# Side-chain requirements of a minibinder against cilia- and flagella-associated protein 36

A binder at this site on oomycete cilia- and flagella-associated protein 36 faced two chemical tasks at once: covering a helical surface rich in leucine and phenylalanine, and accommodating the charged groups around it, which are costly to remove from water without a partner. Variants of an 83-residue minibinder were compared against this surface. All structures and outcomes came from a structure prediction model, so real binding may differ.

Target sequence: MASSIITRAAEFCSSPKFERVFDNFARDHADVFIDATEAKGGDVEHKHEYKELHDQYLKLFEEELSEFVESEGATIEEFFKECREIHDGQYTALFDEHTYAWFVDHLLACMDYKHFYGLMVNEARRLHQRK

Starting binder sequence: SYLTIIKLGIAFEAAYARFGPSVSGEEAEIFEKGFALRKRLMKKFEEASEEERKEIADNLSDEEWDIIQDVVRLLRKLMRANQ

Each candidate was made from, and compared with, the best design up to that point, called the parent. Mutations always refer to the binder.

## The faces of binder helices 1 and 4

The first candidate combined Phe19Ala in helix 1 with Val72Ala in helix 4 and gave a large predicted loss. Phe19 had made no steady contact, whereas Val72 had rested against target Leu108, Met111 and Asp112. The double mutant could not be placed reliably on the target. Trimming the valine may have left a gap, although the two mutations were not separated.

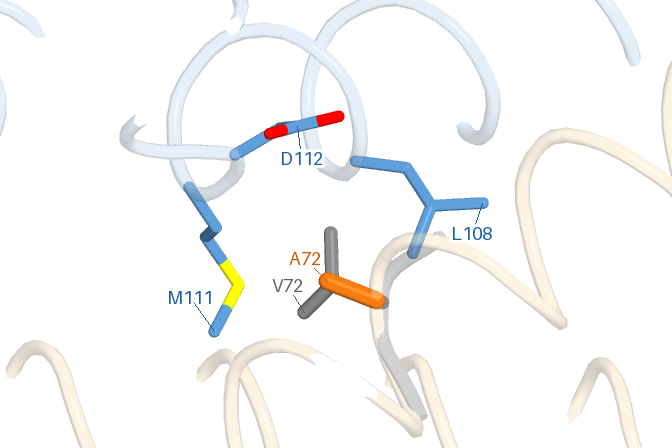
Val72Ala is laid onto the parent's pose, with the old side chain in gray, the new one in orange, and target Leu108, Met111 and Asp112 in blue. Only one of the repeated predictions is pictured each time, with dashes for its possible hydrogen bonds; a bond that most other predictions lack is treated as absent in the text.

Ala15Thr, in helix 1, was predicted to bind worse. The alanine had no consistent partner on the target, and with threonine the binding mode became uncertain. The contacts did not explain the loss, though a β-branched residue generally suits a helix less well than alanine.

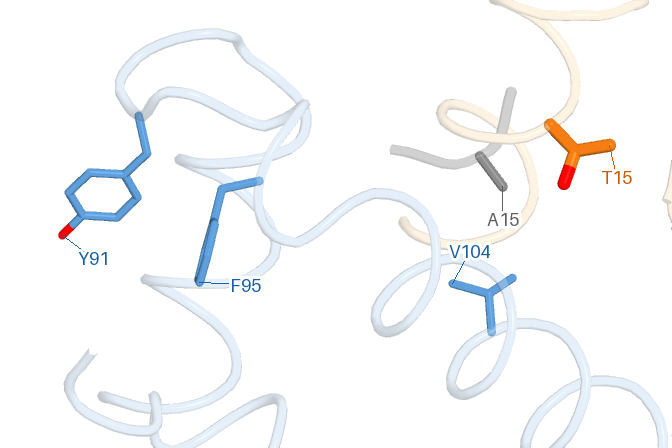
Ala15Thr is shown with target Tyr91, Phe95 and Val104.

The calculation strongly disfavored Gln69Trp, in helix 4. Gln69 had hydrogen-bonded to the backbone of target Met111 and Tyr113 while lying against Tyr113, and the mutant yielded no dependable complex. A bulky indole, which lacks the amide's pairing of donor and acceptor, probably could not reproduce that arrangement.

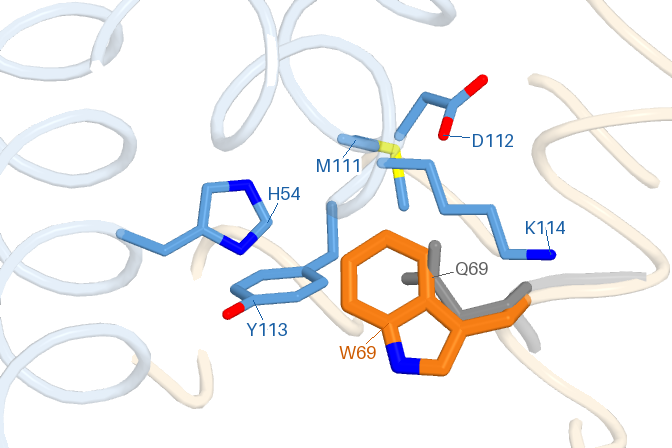
Gln69Trp is overlaid on the parent's pose beside target His54, Met111 and Tyr113.

Ala14Pro, in helix 1, brought a large predicted loss. Ala14 had only grazed target His87 and Tyr100, yet the proline variant had no well-defined placement. Because proline lacks the backbone NH needed for helical hydrogen bonding, distortion of the binder itself was a likely cause.

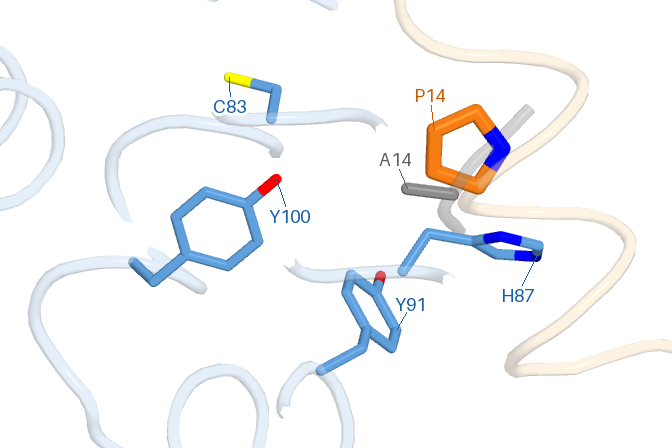
Ala14Pro is superimposed on the parent's pose near target His87, Tyr91 and Tyr100.

## Helix 1 near target Val104 and Phe80

Ala11Ile, in helix 1, produced a large predicted gain and was carried forward. Where alanine had made no lasting contact, isoleucine reached target Val104. Further along the helix, binder Ala14 and Ala15 now met target Phe95, and binder Arg18 met target Thr92. The larger nonpolar side chain appeared to fill a vacant space and help seat this stretch of helix.

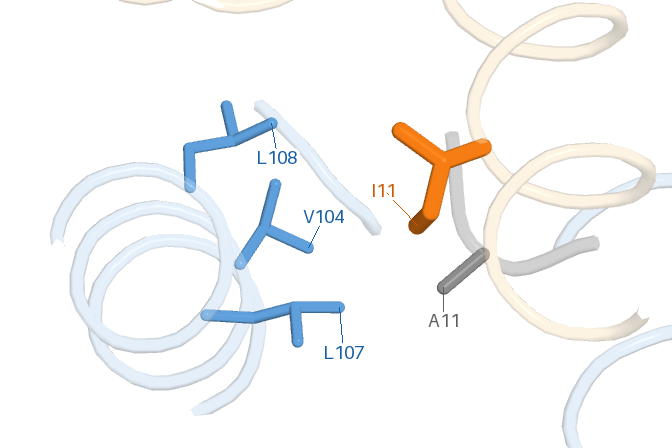
Ala11Ile is shown with target Val104, Leu107 and Leu108.

On this new parent, Ile6Met in helix 1 was predicted to bind much worse. Ile6 had lain against target Phe80, and with methionine no reliable arrangement emerged. A flexible, unbranched chain may have covered the aromatic ring less well than a compact, branched one, although that contact alone hardly explained so large an effect.

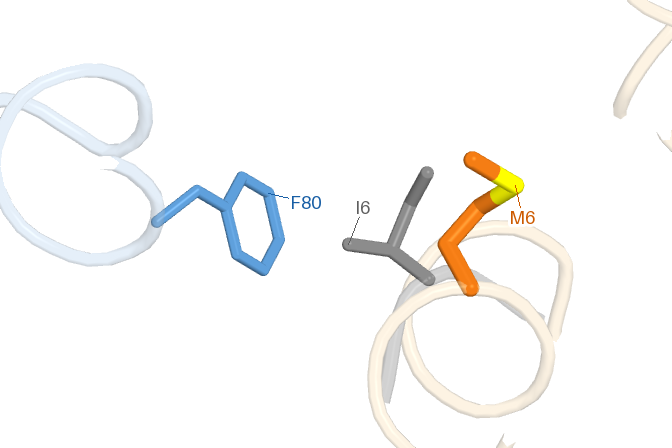
Ile6Met is laid onto the parent's pose next to target Phe80.

## Helix 4 beside target Asp112

Val72Tyr, in helix 4, was strongly disfavored. The valine's fit against target Leu108, Met111 and Asp112 gave way to an uncertain complex. The phenol ring was probably too large for a position where the binder helix ran close to the target.

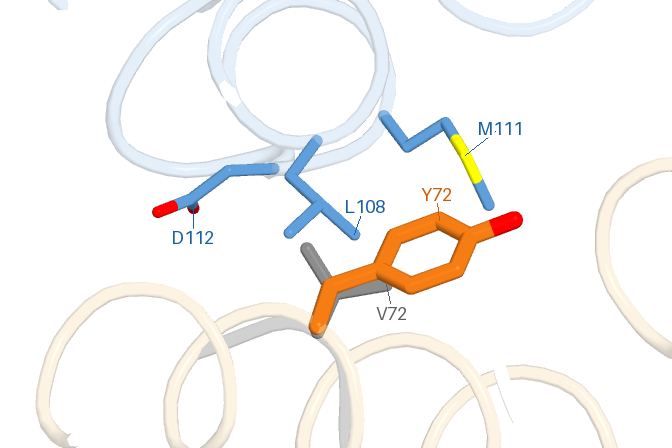
Val72Tyr is overlaid on the parent's pose among target Leu108, Met111 and Asp112.

At the next position, Arg73Tyr led to a large predicted loss. Arg73 had contacted target Asp112 and Lys114, despite sharing the lysine's positive charge. Tyrosine only brushed these residues, and binder Lys7 also lost touch with target Leu107. The arginine's reach, and its charge near the aspartate, seemed to outweigh any repulsion from the lysine.

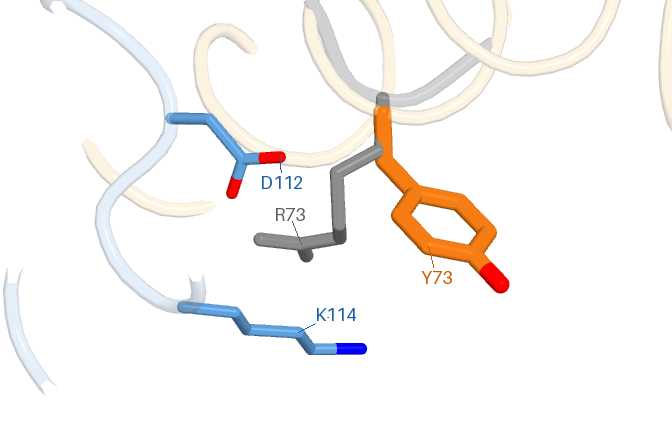
Arg73Tyr is shown beside target Asp112 and Lys114.

## The hydrophobic patch and its polar border

Lys7Tyr, in helix 1, was predicted to bind better, and this candidate became the parent. Lysine had touched only target Leu107, whereas tyrosine kept that contact and added Leu65, Phe79 and Phe80. Across the interface, binder Arg73 gained a salt bridge to target Asp112. An uncharged ring presumably suited the nonpolar cluster better than an ammonium group that needs hydration.

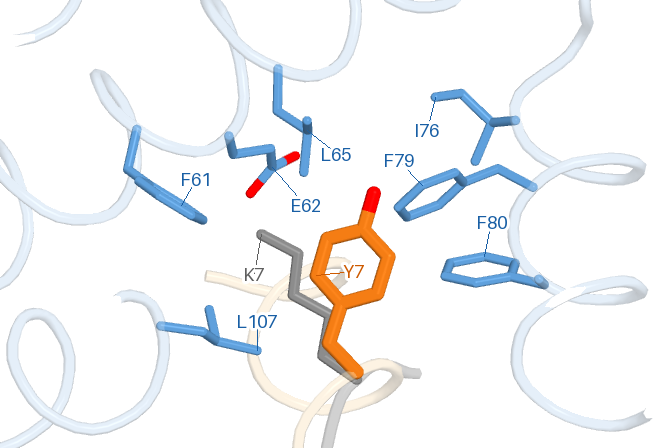
Lys7Tyr is shown among target Leu65, Phe79, Phe80 and Leu107.

Pairing Ile6Leu in helix 1 with Asn82Val in helix 4 left predicted binding about the same, and the parent was retained. Leucine covered target Phe80 as isoleucine had, suggesting that either branched isomer could serve there. Asn82 had made only glancing contact with target Phe95 and Asp96, and valine merely skimmed Phe95, so little changed at either site.

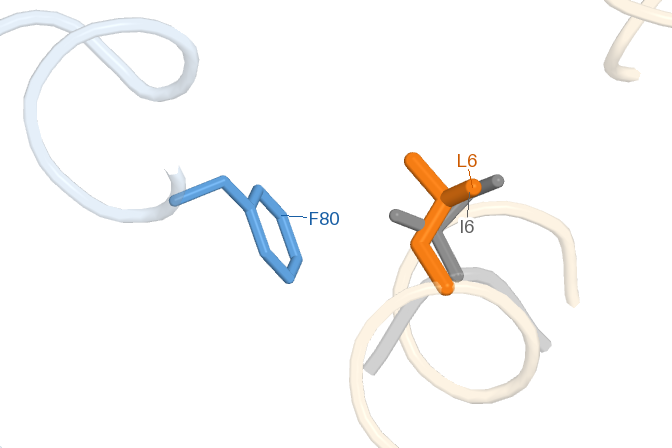
Ile6Leu is shown against target Phe80.

Gln69Met and Arg76Met, both in helix 4, together caused a large predicted loss. In the parent, Gln69 had bonded to the backbone of target Met111 and Tyr113, while Arg76 had stretched along target Leu108 and Ala109 and formed a salt bridge with Asp112. The candidate could not be positioned with confidence. Methionine can replace neither polar interaction, which plausibly explained the result, but the share of each mutation remained unknown.

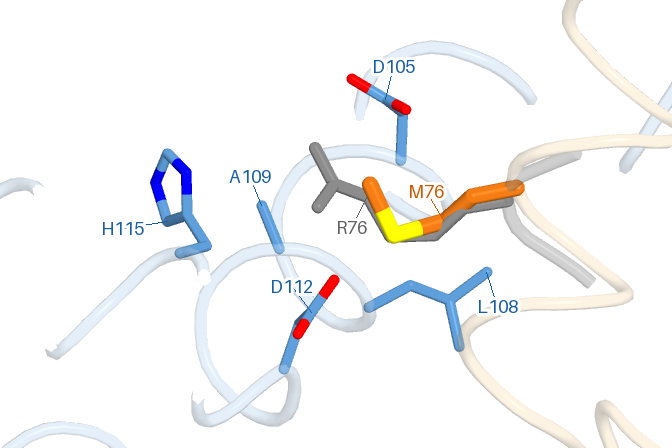
Arg76Met is superimposed on the parent's pose near target Leu108, Ala109 and Asp112.

The calculation favored Thr4Leu with Tyr7Leu, both in helix 1, and the pair was carried forward. Thr4 had contacted target Met111, whereas Leu4 lay against Leu58, Phe61, Glu62 and Leu107. Leu7 kept target Phe79, Phe80 and Leu107 and exchanged Leu65 for Phe103. Elsewhere, binder Trp65 shifted from target Tyr113 to His54, and binder Ser1 left target Lys59. Leucines one turn apart probably formed a more continuous hydrophobic ridge, although neither could be credited alone.

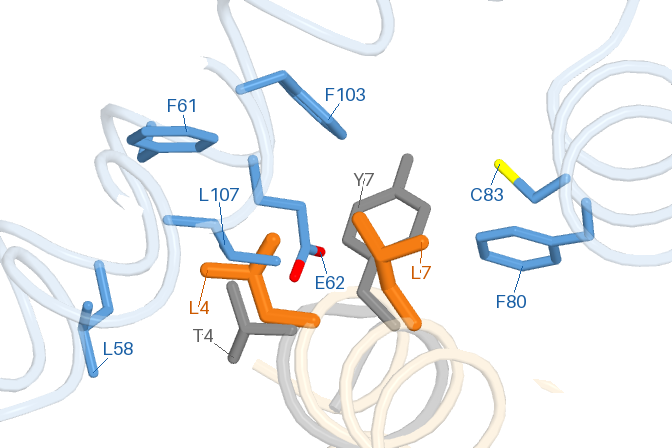
Thr4Leu and Tyr7Leu are shown with target Leu58, Phe61, Phe80, Phe103 and Leu107.

A predicted loss followed from Leu7Ile with Phe19Met, at opposite ends of helix 1. Ile7 retained target Phe79, Phe80 and Leu107 but not Phe103, and Met19 lacked the contact that Phe19 had by now made with target Phe95. Binder Leu4 traded target Glu62 for Met111, while binder Arg18 and Met79 lost target Thr92 and Ala101, respectively. Either the altered branching or the missing ring could have loosened the fit.

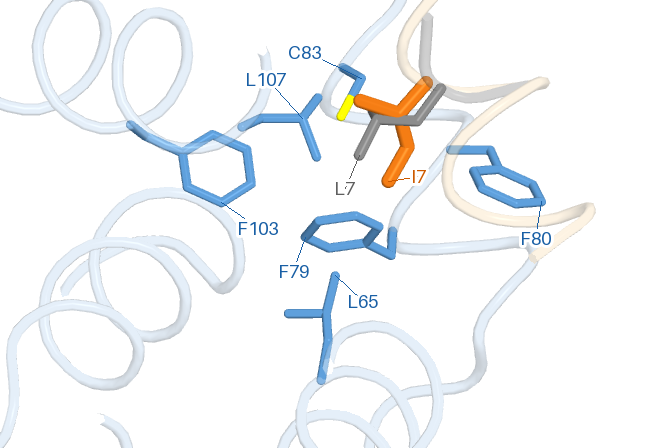
Leu7Ile is shown among target Phe79, Phe80, Phe103 and Leu107.

## The surface around target Met111

Leu8Asn, in helix 1, was disfavored by the calculation. Both side chains touched target Met111, so the difference may have lain in setting a polar amide against a nonpolar thioether. Nearby packing also shifted: binder Leu7 lost target Phe103, binder Leu4 moved from target Glu62 to Met111, and binder Ile11 gained target Leu107.

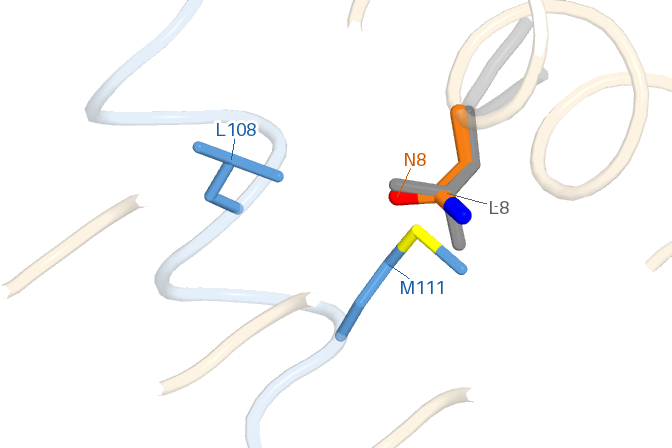
Leu8Asn is shown with target Leu108 and Met111.

Val72Leu, in helix 4, was essentially neutral in the calculation and was not kept. Leucine preserved the contacts with target Leu108 and Met111 but not Asp112. Binder Arg76 switched its salt bridge from target Asp112 to Asp105, and binder Leu4 and Leu75 picked up target Met111 and Phe95, respectively. The site apparently absorbed a modestly larger aliphatic group through offsetting adjustments.

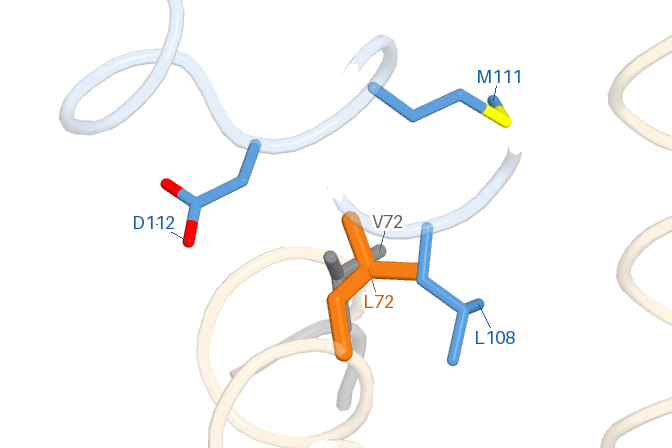
Val72Leu is shown among target Leu108, Met111 and Asp112.

The candidate carrying Gln69Met and Asn82Thr, both in helix 4, was predicted to bind worse. Met69 touched target Met111 but gave up the glutamine's backbone hydrogen bonds and its contact with Tyr113. Thr82 lost the hydrogen bond that Asn82 had made to target Asp96 in this parent. The missing bonds were a plausible cause, though neither mutation was tested alone. Elsewhere, binder Leu7 and Trp65 lost target Phe103 and His54, and binder Asp58 drew away from the like-charged target Asp55. Binder Leu75 gained target Phe95, and binder Arg76 added a salt bridge to target Asp105, evidently without making up the difference.

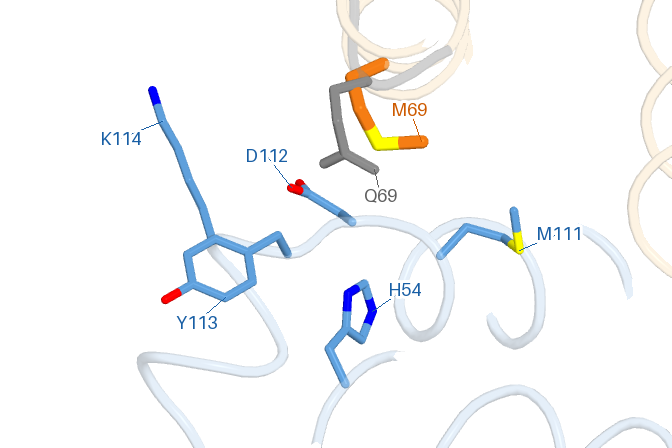
Gln69Met is shown beside target His54, Met111 and Tyr113.

## The interface as a whole

The best design overall carried Thr4Leu, Lys7Leu (by way of tyrosine) and Ala11Ile. It was predicted to bind far better than the starting binder, with a confidently modelled interface.

Final binder sequence: SYLLIILLGIIFEAAYARFGPSVSGEEAEIFEKGFALRKRLMKKFEEASEEERKEIADNLSDEEWDIIQDVVRLLRKLMRANQ

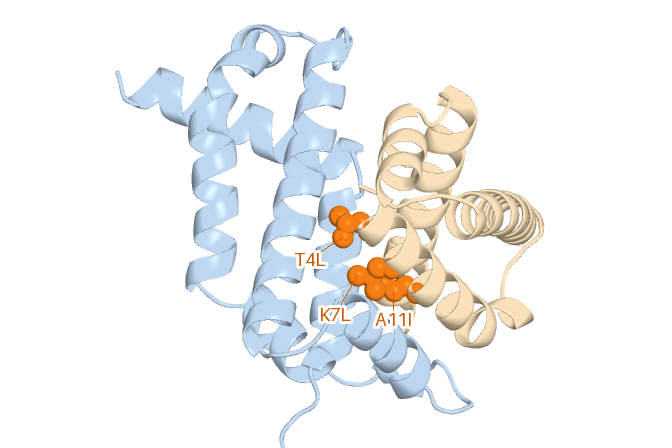
The final complex is shown with the target in pale blue, the binder in pale orange, and the side chains that differ from the start as orange spheres.

On binder helix 1, the predictions favored an extended nonpolar face: leucines at positions 4 and 7 against the cluster around target Leu107, leucine at 8 against target Met111, and isoleucine at 11 against target Val104 and Phe95. Either isoleucine or leucine served at position 6, over target Phe80. Binder Ala14, Ala15 and Phe19 gathered around target Phe95, although Phe19 was never changed alone.

On binder helix 4, they favored a medium-sized aliphatic residue at position 72, valine or leucine, flanked by polar groups. These were Gln69, hydrogen-bonded to the target backbone, and Arg73 and Arg76, paired with target Asp112. Support for Arg76, and for the bond from binder Asn82 to target Asp96, came only from double mutants.

The substitutions to avoid, on these predictions, were large aromatic residues at binder positions 69, 72 and 73, methionine at 6, lysine at 7, asparagine at 8, a side chain as short as alanine at 11, proline at 14 and threonine at 15.